The surface this nanobody covers on its target, a DUF971 family protein from Candidatus Kryptonia, is made mostly of two stretches of strand, one near the N-terminus and one much later in the chain. Along both, hydrophobic side chains mix with charged and polar ones. All structures and binding changes described here are computed predictions, not measurements.

Target sequence: MLCPTKIERVNDKLKFTWNDGYESVLSLKFLRDNCPCAVCSAERDESSLIKLPVSGQYEIKEINLVGNYGIQITWGDGHNTGIYDFEYLRNLKEE

Starting nanobody: EVQLVESGGGLVEAGGSLRLSCVASGLTFRILTMAWFRQVPGQEREFVSHISWIDDRTYYADSVKGRFTISRDNAKNAMYLQMNELKPDDTAVYYCAASPSLRSRLTTPEQYNFWGQGTQVTVSS

Modelled complex:
């Protein structure tokens, strides 16, 4: 089963070390912009929407593990409806 | 399964120092916060300090601030508590605890899902 063995913060990024030895580094901004919740996903699919910046939206307020399959991030603006499952996180590519 | 093992307890004279260690093993990705609690027989577990397992931010109970220092070694999955200027009132069983949650204040035992067996610290006057 694919899962991280370690999660670390490095400046404005999260570094994931995976149980197969792979490492991925994703910025907080990228993670927020790719929140998998239904609302955020729908907004990305509607490319004509303009989103105004919100104070704290790229800052982590809380992180909770969800079962054995993912994490929930509460952002500084209060947004917390996305569950980043490990398969989704592993397949995210920044840059 | 997360497993936590404390060590470093013992007998020390008042004014002395001790360093506690806690090593985590098993499914350690389930750890986002680690903490020290302590308990005197007949009393509830008392929060001492916690540290973020992601970014090293720390928080201390007022009774130990300035005397105790929490730290971690990410490579070893280990947490430490350096206890200086020990007082008889610091006598207790010290427990390592871990939570799958990260937030600025995690000061109650109910917020922690994984616990060690404890290590005795005795401070003689």
């Amino acid at each position: 089963m694919l899962c991280p063995t370690k999660i670390e913060r490095v400046n404005d990024k999260l570094k994931f070390t995976w149980n197969d030895g792979y490492e991925s580094v994703l910025s907080l901004k990228f993670l927020r912009d790719n929140c998998p919740c239904a609302v955020c996903s729908a907004e990305r699919d509607e490319s004509s929407l303009i989103k105004l910046p919100v104070s704290g939206q790229y800052e982590i307020k809380e992180i909770n593990l969800v079962g054995n399959y993912g994490i929930q991030i509460t952002w500084g603006d209060g947004h917390n409806t996305g569950i980043y499952d490990f398969e989704y996180l592993r397949n995210l590519k920044e840059e | 399964e997360v497993q936590l093992v404390e060590s470093g307890g013992g007998l020390v004279e008042a004014g002395g120092s001790l360093r506690l260690s806690c090593v985590a093993s098993g499914l350690t990705f389930r750890i986002l916060t680690m903490a020290w609690f302590r308990q005197v027989p007949g009393q509830e577990r008392e929060f001492v300090s916690h540290i973020s397992w992601i970014d090293d931010r720390t928080y201390y109970a007022d009774s130990v601030k300035g005397r105790f220092t929490i730290s971690r070694d990410n490579a070893k999955n280990a947490m430490y508590l350096q206890m200086n200027e020990l007082k008889p009132d610091d006598t207790a069983v010290y427990y390592c605890a871990a939570s799958p949650s990260l937030r600025s204040r995690l000061t109650t035992p109910e917020q922690y899902n994984f616990w060690g067996q404890g290590t005795q610290v005795t401070v003689s006057s």

Residues are numbered sequentially along each chain, not by an antibody scheme. At the outset, CDR2 and framework residue N74 meet target K6 to R9, CDR3 runs along target E62 to L65, and CDR1 reaches both stretches. Each mutant is compared with the parent sequence, the best design up to that point.

With D55Q in CDR2, predicted affinity falls sharply. The aspartate rests against target R9, whereas the glutamine mutant cannot be placed reliably on the target. Losing a negative charge beside an arginine is a plausible cause, although the parent shows no salt bridge there.

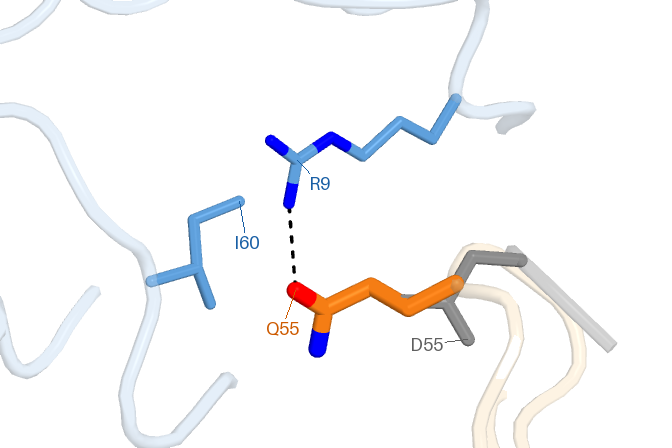
D55Q beside target R9 and I60, with the old side chain in gray, the new one in orange and target residues in blue. Throughout, dashed lines are the polar contacts of just the one model drawn; the description keeps to bonds found in a majority of the models.

F29S/L102F is computed to be favorable and becomes the parent sequence. In CDR1, F29 lay against target P4, T5 and F86, and serine keeps only T5. In CDR3, F102 retains the leucine's packing and backbone hydrogen bond with target I63 and also reaches I60. Binder I54 meanwhile shifts from target I7 to I63. The ring's wider hydrophobic reach may help, but the two mutations cannot be credited separately.

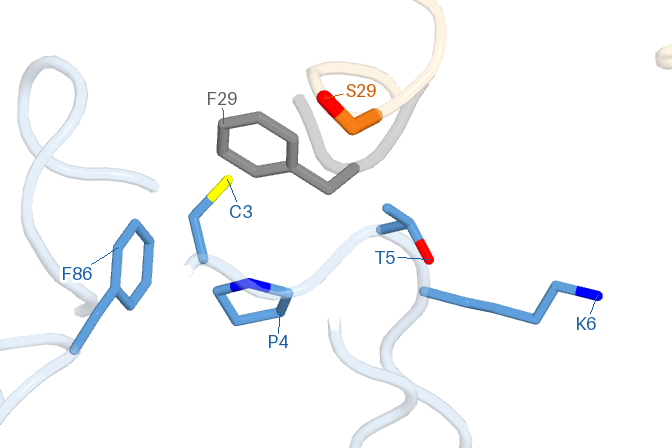
F29S with target C3, P4, T5, K6 and F86.

The CDR2 mutant I54T is predicted to bind much more weakly. I54 makes a main-chain hydrogen bond with target R9 and packs against E8, R9 and I63, while threonine leaves the model without a dependable complex. Both residues are beta-branched, so the isoleucine's greater size and nonpolar surface are probably what count.

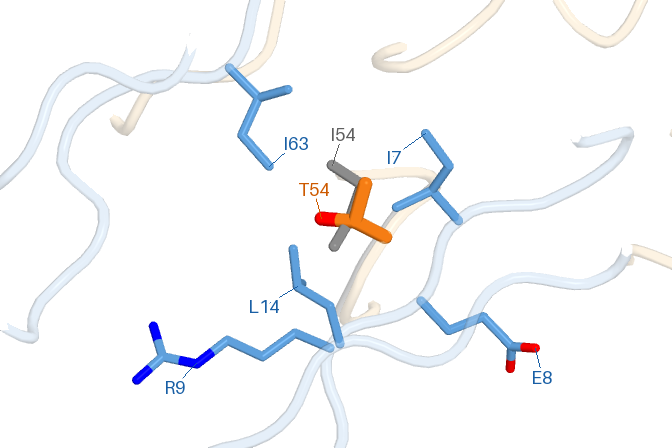
I54T among target I7, E8, R9, L14 and I63.

L32F/I54Q ranks far lower. In the parent, L32 of CDR1 touches target I63 and L65, and I54 also leans on I63. No convincing binding mode emerges once both are replaced. Another polar residue at 54 is suspect, though this pair alone cannot apportion the blame.

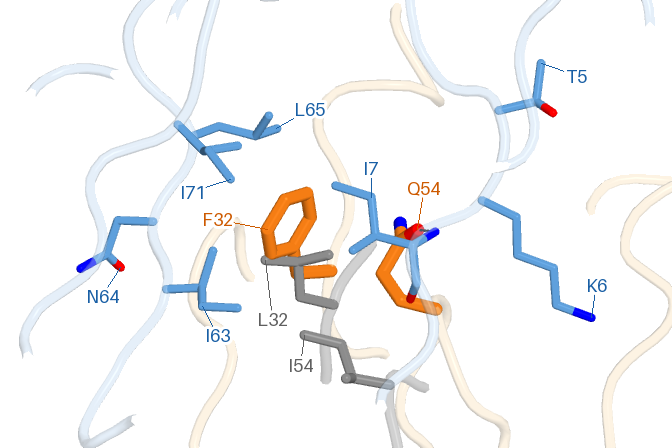
L32F/I54Q with target T5 to I7, I63 to L65 and I71.

For P100L in CDR3, predicted binding is much weaker. Leucine keeps both of the proline's interactions with target L65, the packing and the backbone hydrogen bond, although binder L32 loses touch with L65. That small difference hardly explains so large a drop. Proline may be holding the loop in a useful shape.

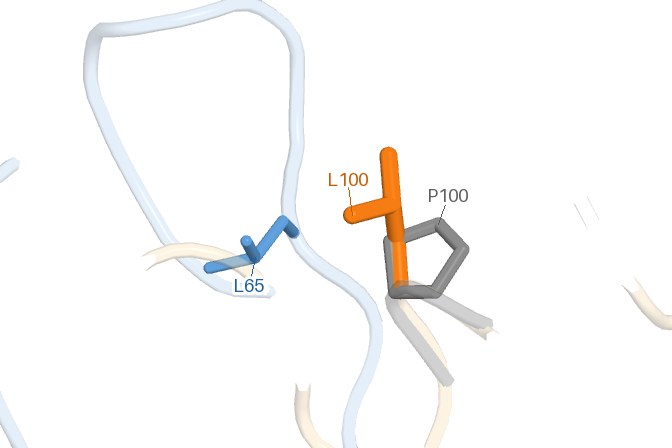
P100L next to target L65.

R30L in CDR1 makes predicted affinity rise substantially, and the mutation is carried forward. In the parent, the arginine hydrogen-bonds to the backbone of target G67. Leucine settles instead on target P4, T5 and I7, and the loop's contacts rearrange: binder I31 gains a main-chain hydrogen bond with target T5, L32 moves from target L65 to I7, and S29 gives up its packing on T5. In CDR2, R57 finds the backbone of target I60 as I54 lets go of E8. A nonpolar side chain here seems to seat CDR1 against the N-terminal strand.

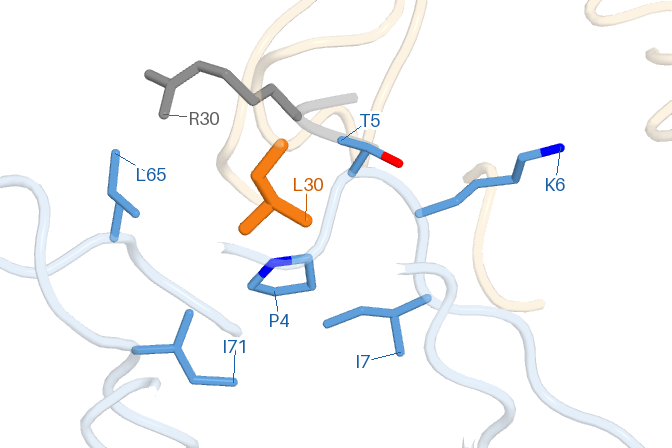
R30L with target P4 to I7, L65 and I71, the old binder laid onto the new pose.

F102I is computed to be unfavorable. By now F102 spreads over target I60, K61, E62 and I63, whereas isoleucine keeps only the packing and backbone bond at I63. New contacts from binder I54 to target I7 and from binder R57 to the backbone of target K61 do not compensate. The broad ring appears to cover this stretch better than a branched aliphatic side chain.

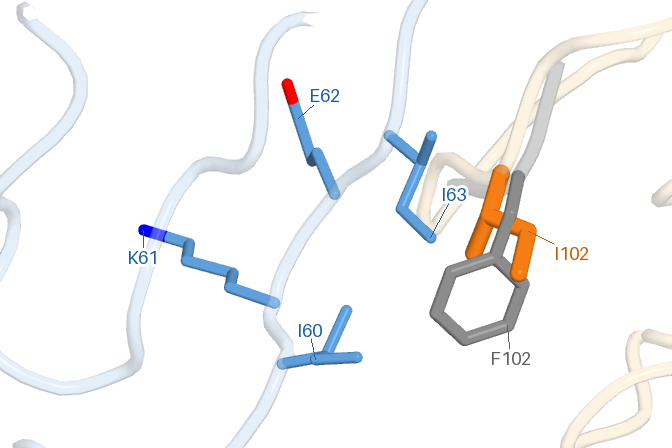
F102I along target I60, K61, E62 and I63.

The mutant I54N ranks far below the parent. The isoleucine packs on target R9 and I63 and pairs its backbone with R9, but with asparagine the binder's position becomes uncertain. Every polar replacement tried at 54 has had this result, which suggests that the backbone pairing needs a hydrophobic side chain to support it.

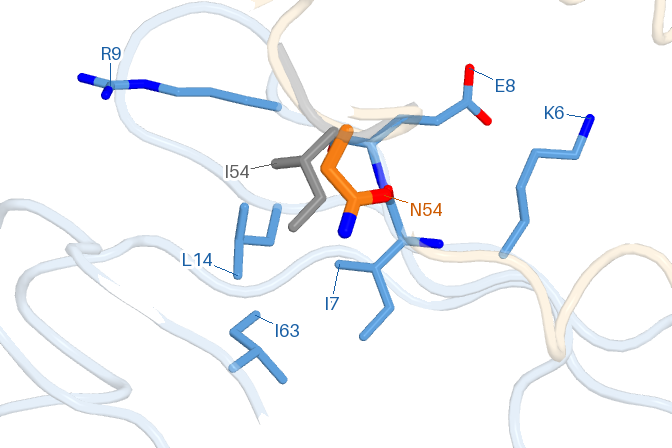
I54N near target K6 to R9, L14 and I63, the mutant laid onto the earlier design's pose.

L27W in CDR1 is predicted to bind more tightly and joins the parent sequence. Leucine only grazes target T5. Tryptophan lies against T5 and K6 and hydrogen-bonds to the T5 backbone. Binder N74 adds a hydrogen bond to target K6 and I54 regains target E8, while R57 loses its bond to target I60. The indole probably suits this spot because it offers both a broad face for packing and an NH donor.

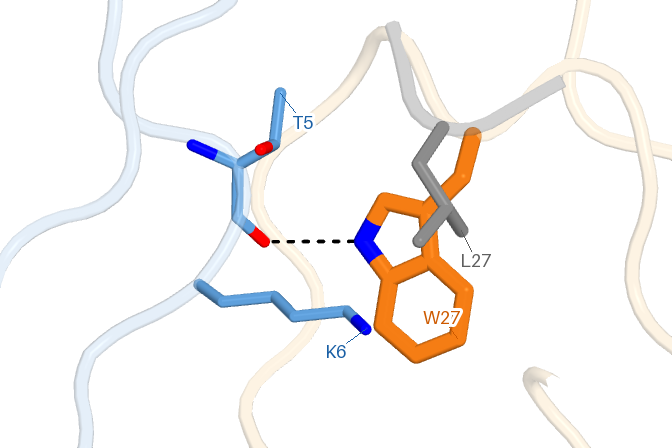
L27W beside target T5 and K6.

Predicted affinity falls with I31V/P100I. Valine preserves the main-chain hydrogen bond from binder position 31 to target T5, and isoleucine packs on target L65 as the proline does. The contacts therefore offer no explanation. Either mutation could be responsible, though the result is consistent with a preference for proline at 100.

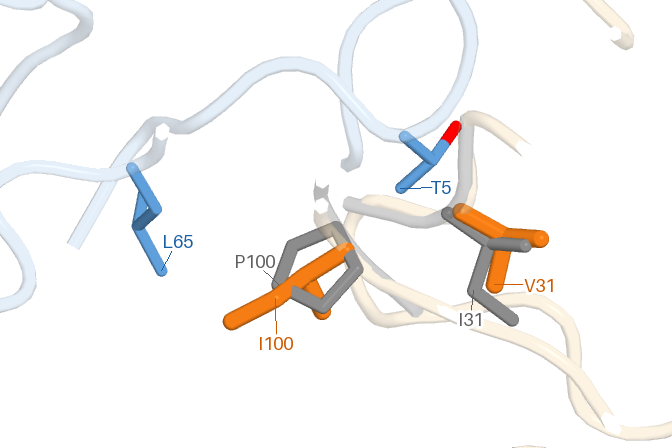
I31V/P100I with target T5 and L65.

On its own, L32F ranks lower. Leucine touches target I7 and I63, and phenylalanine extends this to N64 and I71, while binder L30 and I54 also pick up contacts. However, the backbone bond between binder I31 and target T5 disappears, and both W27 and W53 of the binder come off target K6. The larger ring seems to gain its packing by disturbing its neighbors. The complex is still modelled here, which hints that I54Q contributed to the earlier double mutant's larger drop.

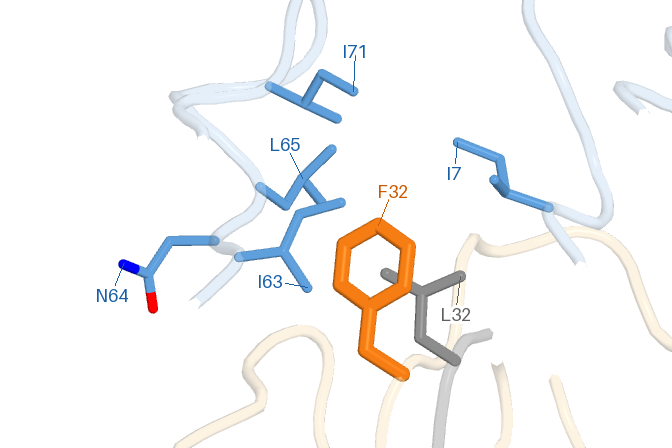
L32F among target I7, I63, N64, L65 and I71.

I31E/R103S is computed to be strongly unfavorable. E31 makes only glancing contact with target T5, without the backbone bond that I31 had. In CDR3, S103 still touches target E62 but cannot form the arginine's salt bridge. Binder W53 also leaves target K6 and N74 loses its backbone bond there, despite a few new contacts elsewhere. Both stretches lose polar interactions, so neither mutation can be singled out.

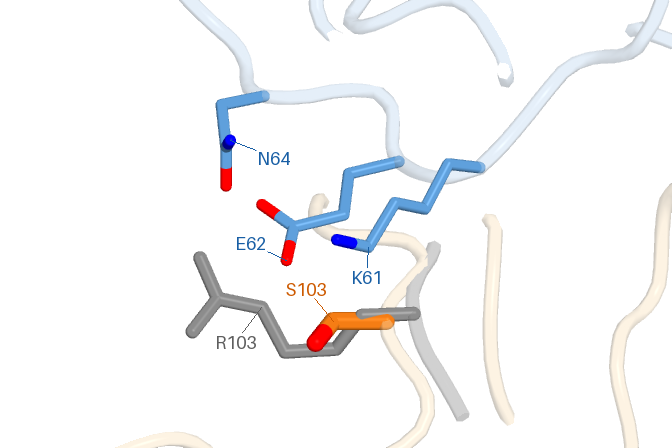
R103S with target K61, E62 and N64.

R57V in CDR2 leaves predicted binding essentially unchanged, and the parent keeps its arginine. R57 merely brushes target I60 in this parent, and valine makes no lasting contact. The position appears peripheral, in keeping with hydrogen bonds that have come and gone between mutants.

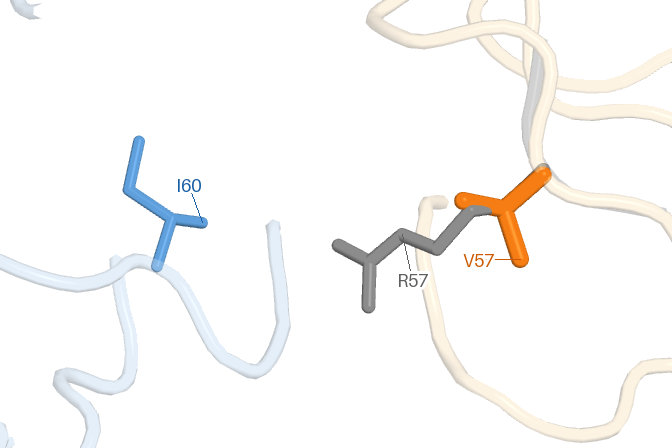
R57V near target I60.

L32K/F102Y is predicted to bind far more weakly. The parent's L32 sits on target I7 and I63 and its F102 covers target I60 to I63, but the mutant yields no trustworthy arrangement of the two proteins. A charge between two isoleucines is likely to be costly, although the tyrosine's added hydroxyl may also contribute.

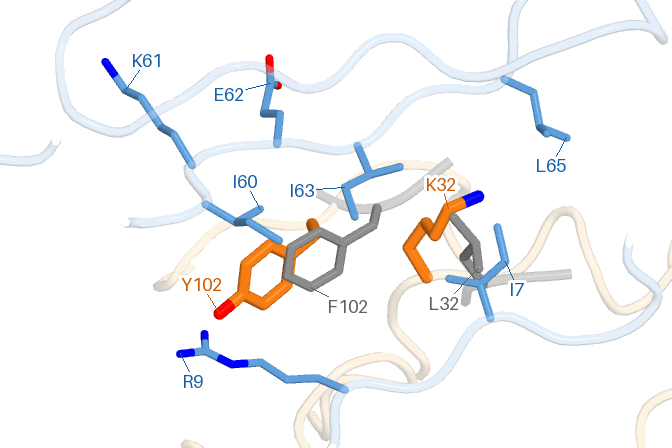
L32K/F102Y with target I7, R9, I60 to I63 and L65.

For L32P/R103S, predicted affinity falls steeply. Proline holds neither of the leucine's partners, target I7 and I63, and serine again touches target E62 without a salt bridge. Binder I31 loses its backbone bond to target T5 and I54 leaves target E8, while D55 gains packing on target R9. Proline may distort CDR1, but its effect cannot be separated from the loss of the charge pair.

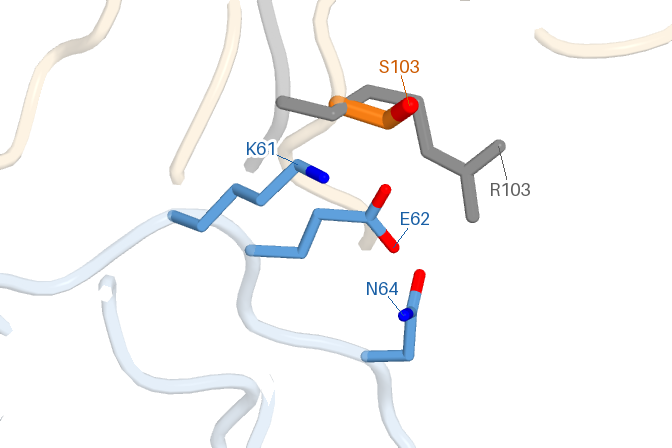
R103S beside target K61, E62 and N64.

L30D ranks much lower. Aspartate abandons the leucine's site on target P4, T5 and I7 and lies loosely near target L65 and N68. Binder W27 loses its hold on target T5 and K6, while S29 returns to T5 and L32 to L65. This resembles the arrangement with arginine at 30, suggesting that a charge of either sign keeps CDR1 from settling on the N-terminal strand.

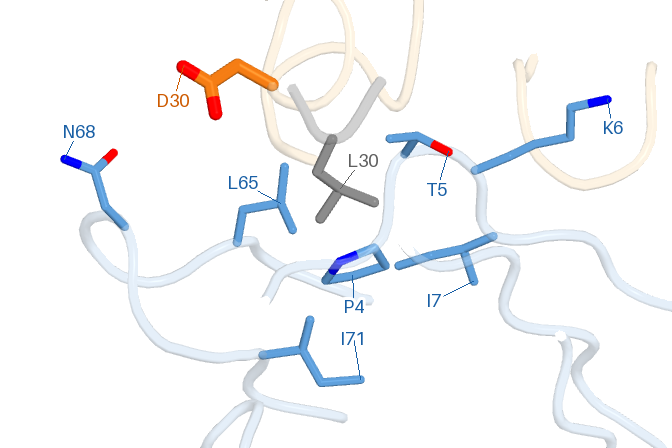
L30D with target P4 to I7, L65, N68 and I71.

With S29T, predicted affinity holds about level, and serine stays. S29 skims target P4 and T5, and threonine adds only a faint contact with C3. This position seems to sit at the rim, where an extra methyl group has little to do.

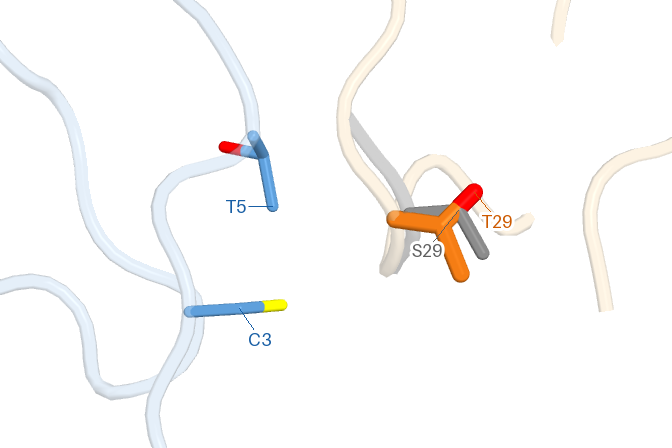
S29T near target C3 and T5.

The best design overall carries L27W/F29S/R30L/L102F. Its interface is modelled with confidence, and its predicted binding is far stronger than that of the starting nanobody.

Final nanobody: EVQLVESGGGLVEAGGSLRLSCVASGWTSLILTMAWFRQVPGQEREFVSHISWIDDRTYYADSVKGRFTISRDNAKNAMYLQMNELKPDDTAVYYCAASPSFRSRLTTPEQYNFWGQGTQVTVSS

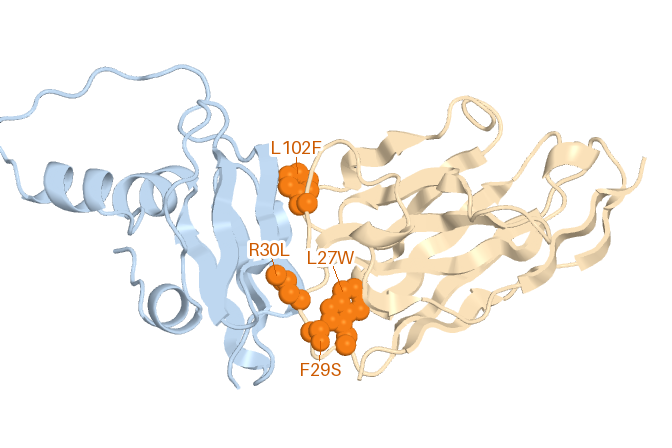
The whole final complex, with the target in pale blue, the binder in pale orange and the side chains that differ from the start as orange spheres.

The predictions favor a binder that joins both stretches through main-chain hydrogen bonds backed by hydrophobic packing. On the N-terminal side, that means tryptophan at binder position 27 against target T5 and K6, leucine at 30 on target P4, T5 and I7, and isoleucine at 54 supporting the backbone bond to target R9. Binder I31 pairs with the T5 backbone, and framework N74 and N77 hydrogen-bond to target K6. Between the stretches, leucine at 32 fits target I7 and I63 better than a bulkier ring.

On the other side, the predictions favor phenylalanine at binder position 102 across target I60 to I63, and proline at 100 against target L65. Binder D55 near target R9 is worth keeping, as probably is the salt bridge from binder R103 to target E62, though R103 is only ever changed alongside another residue. Positions 29 and 57 tolerate the modest changes tried in the later parent. The substitutions to avoid are polar residues at 54, charges at 30 and probably at 31 and 32, and any added bulk that gains contacts at the expense of the backbone pairing.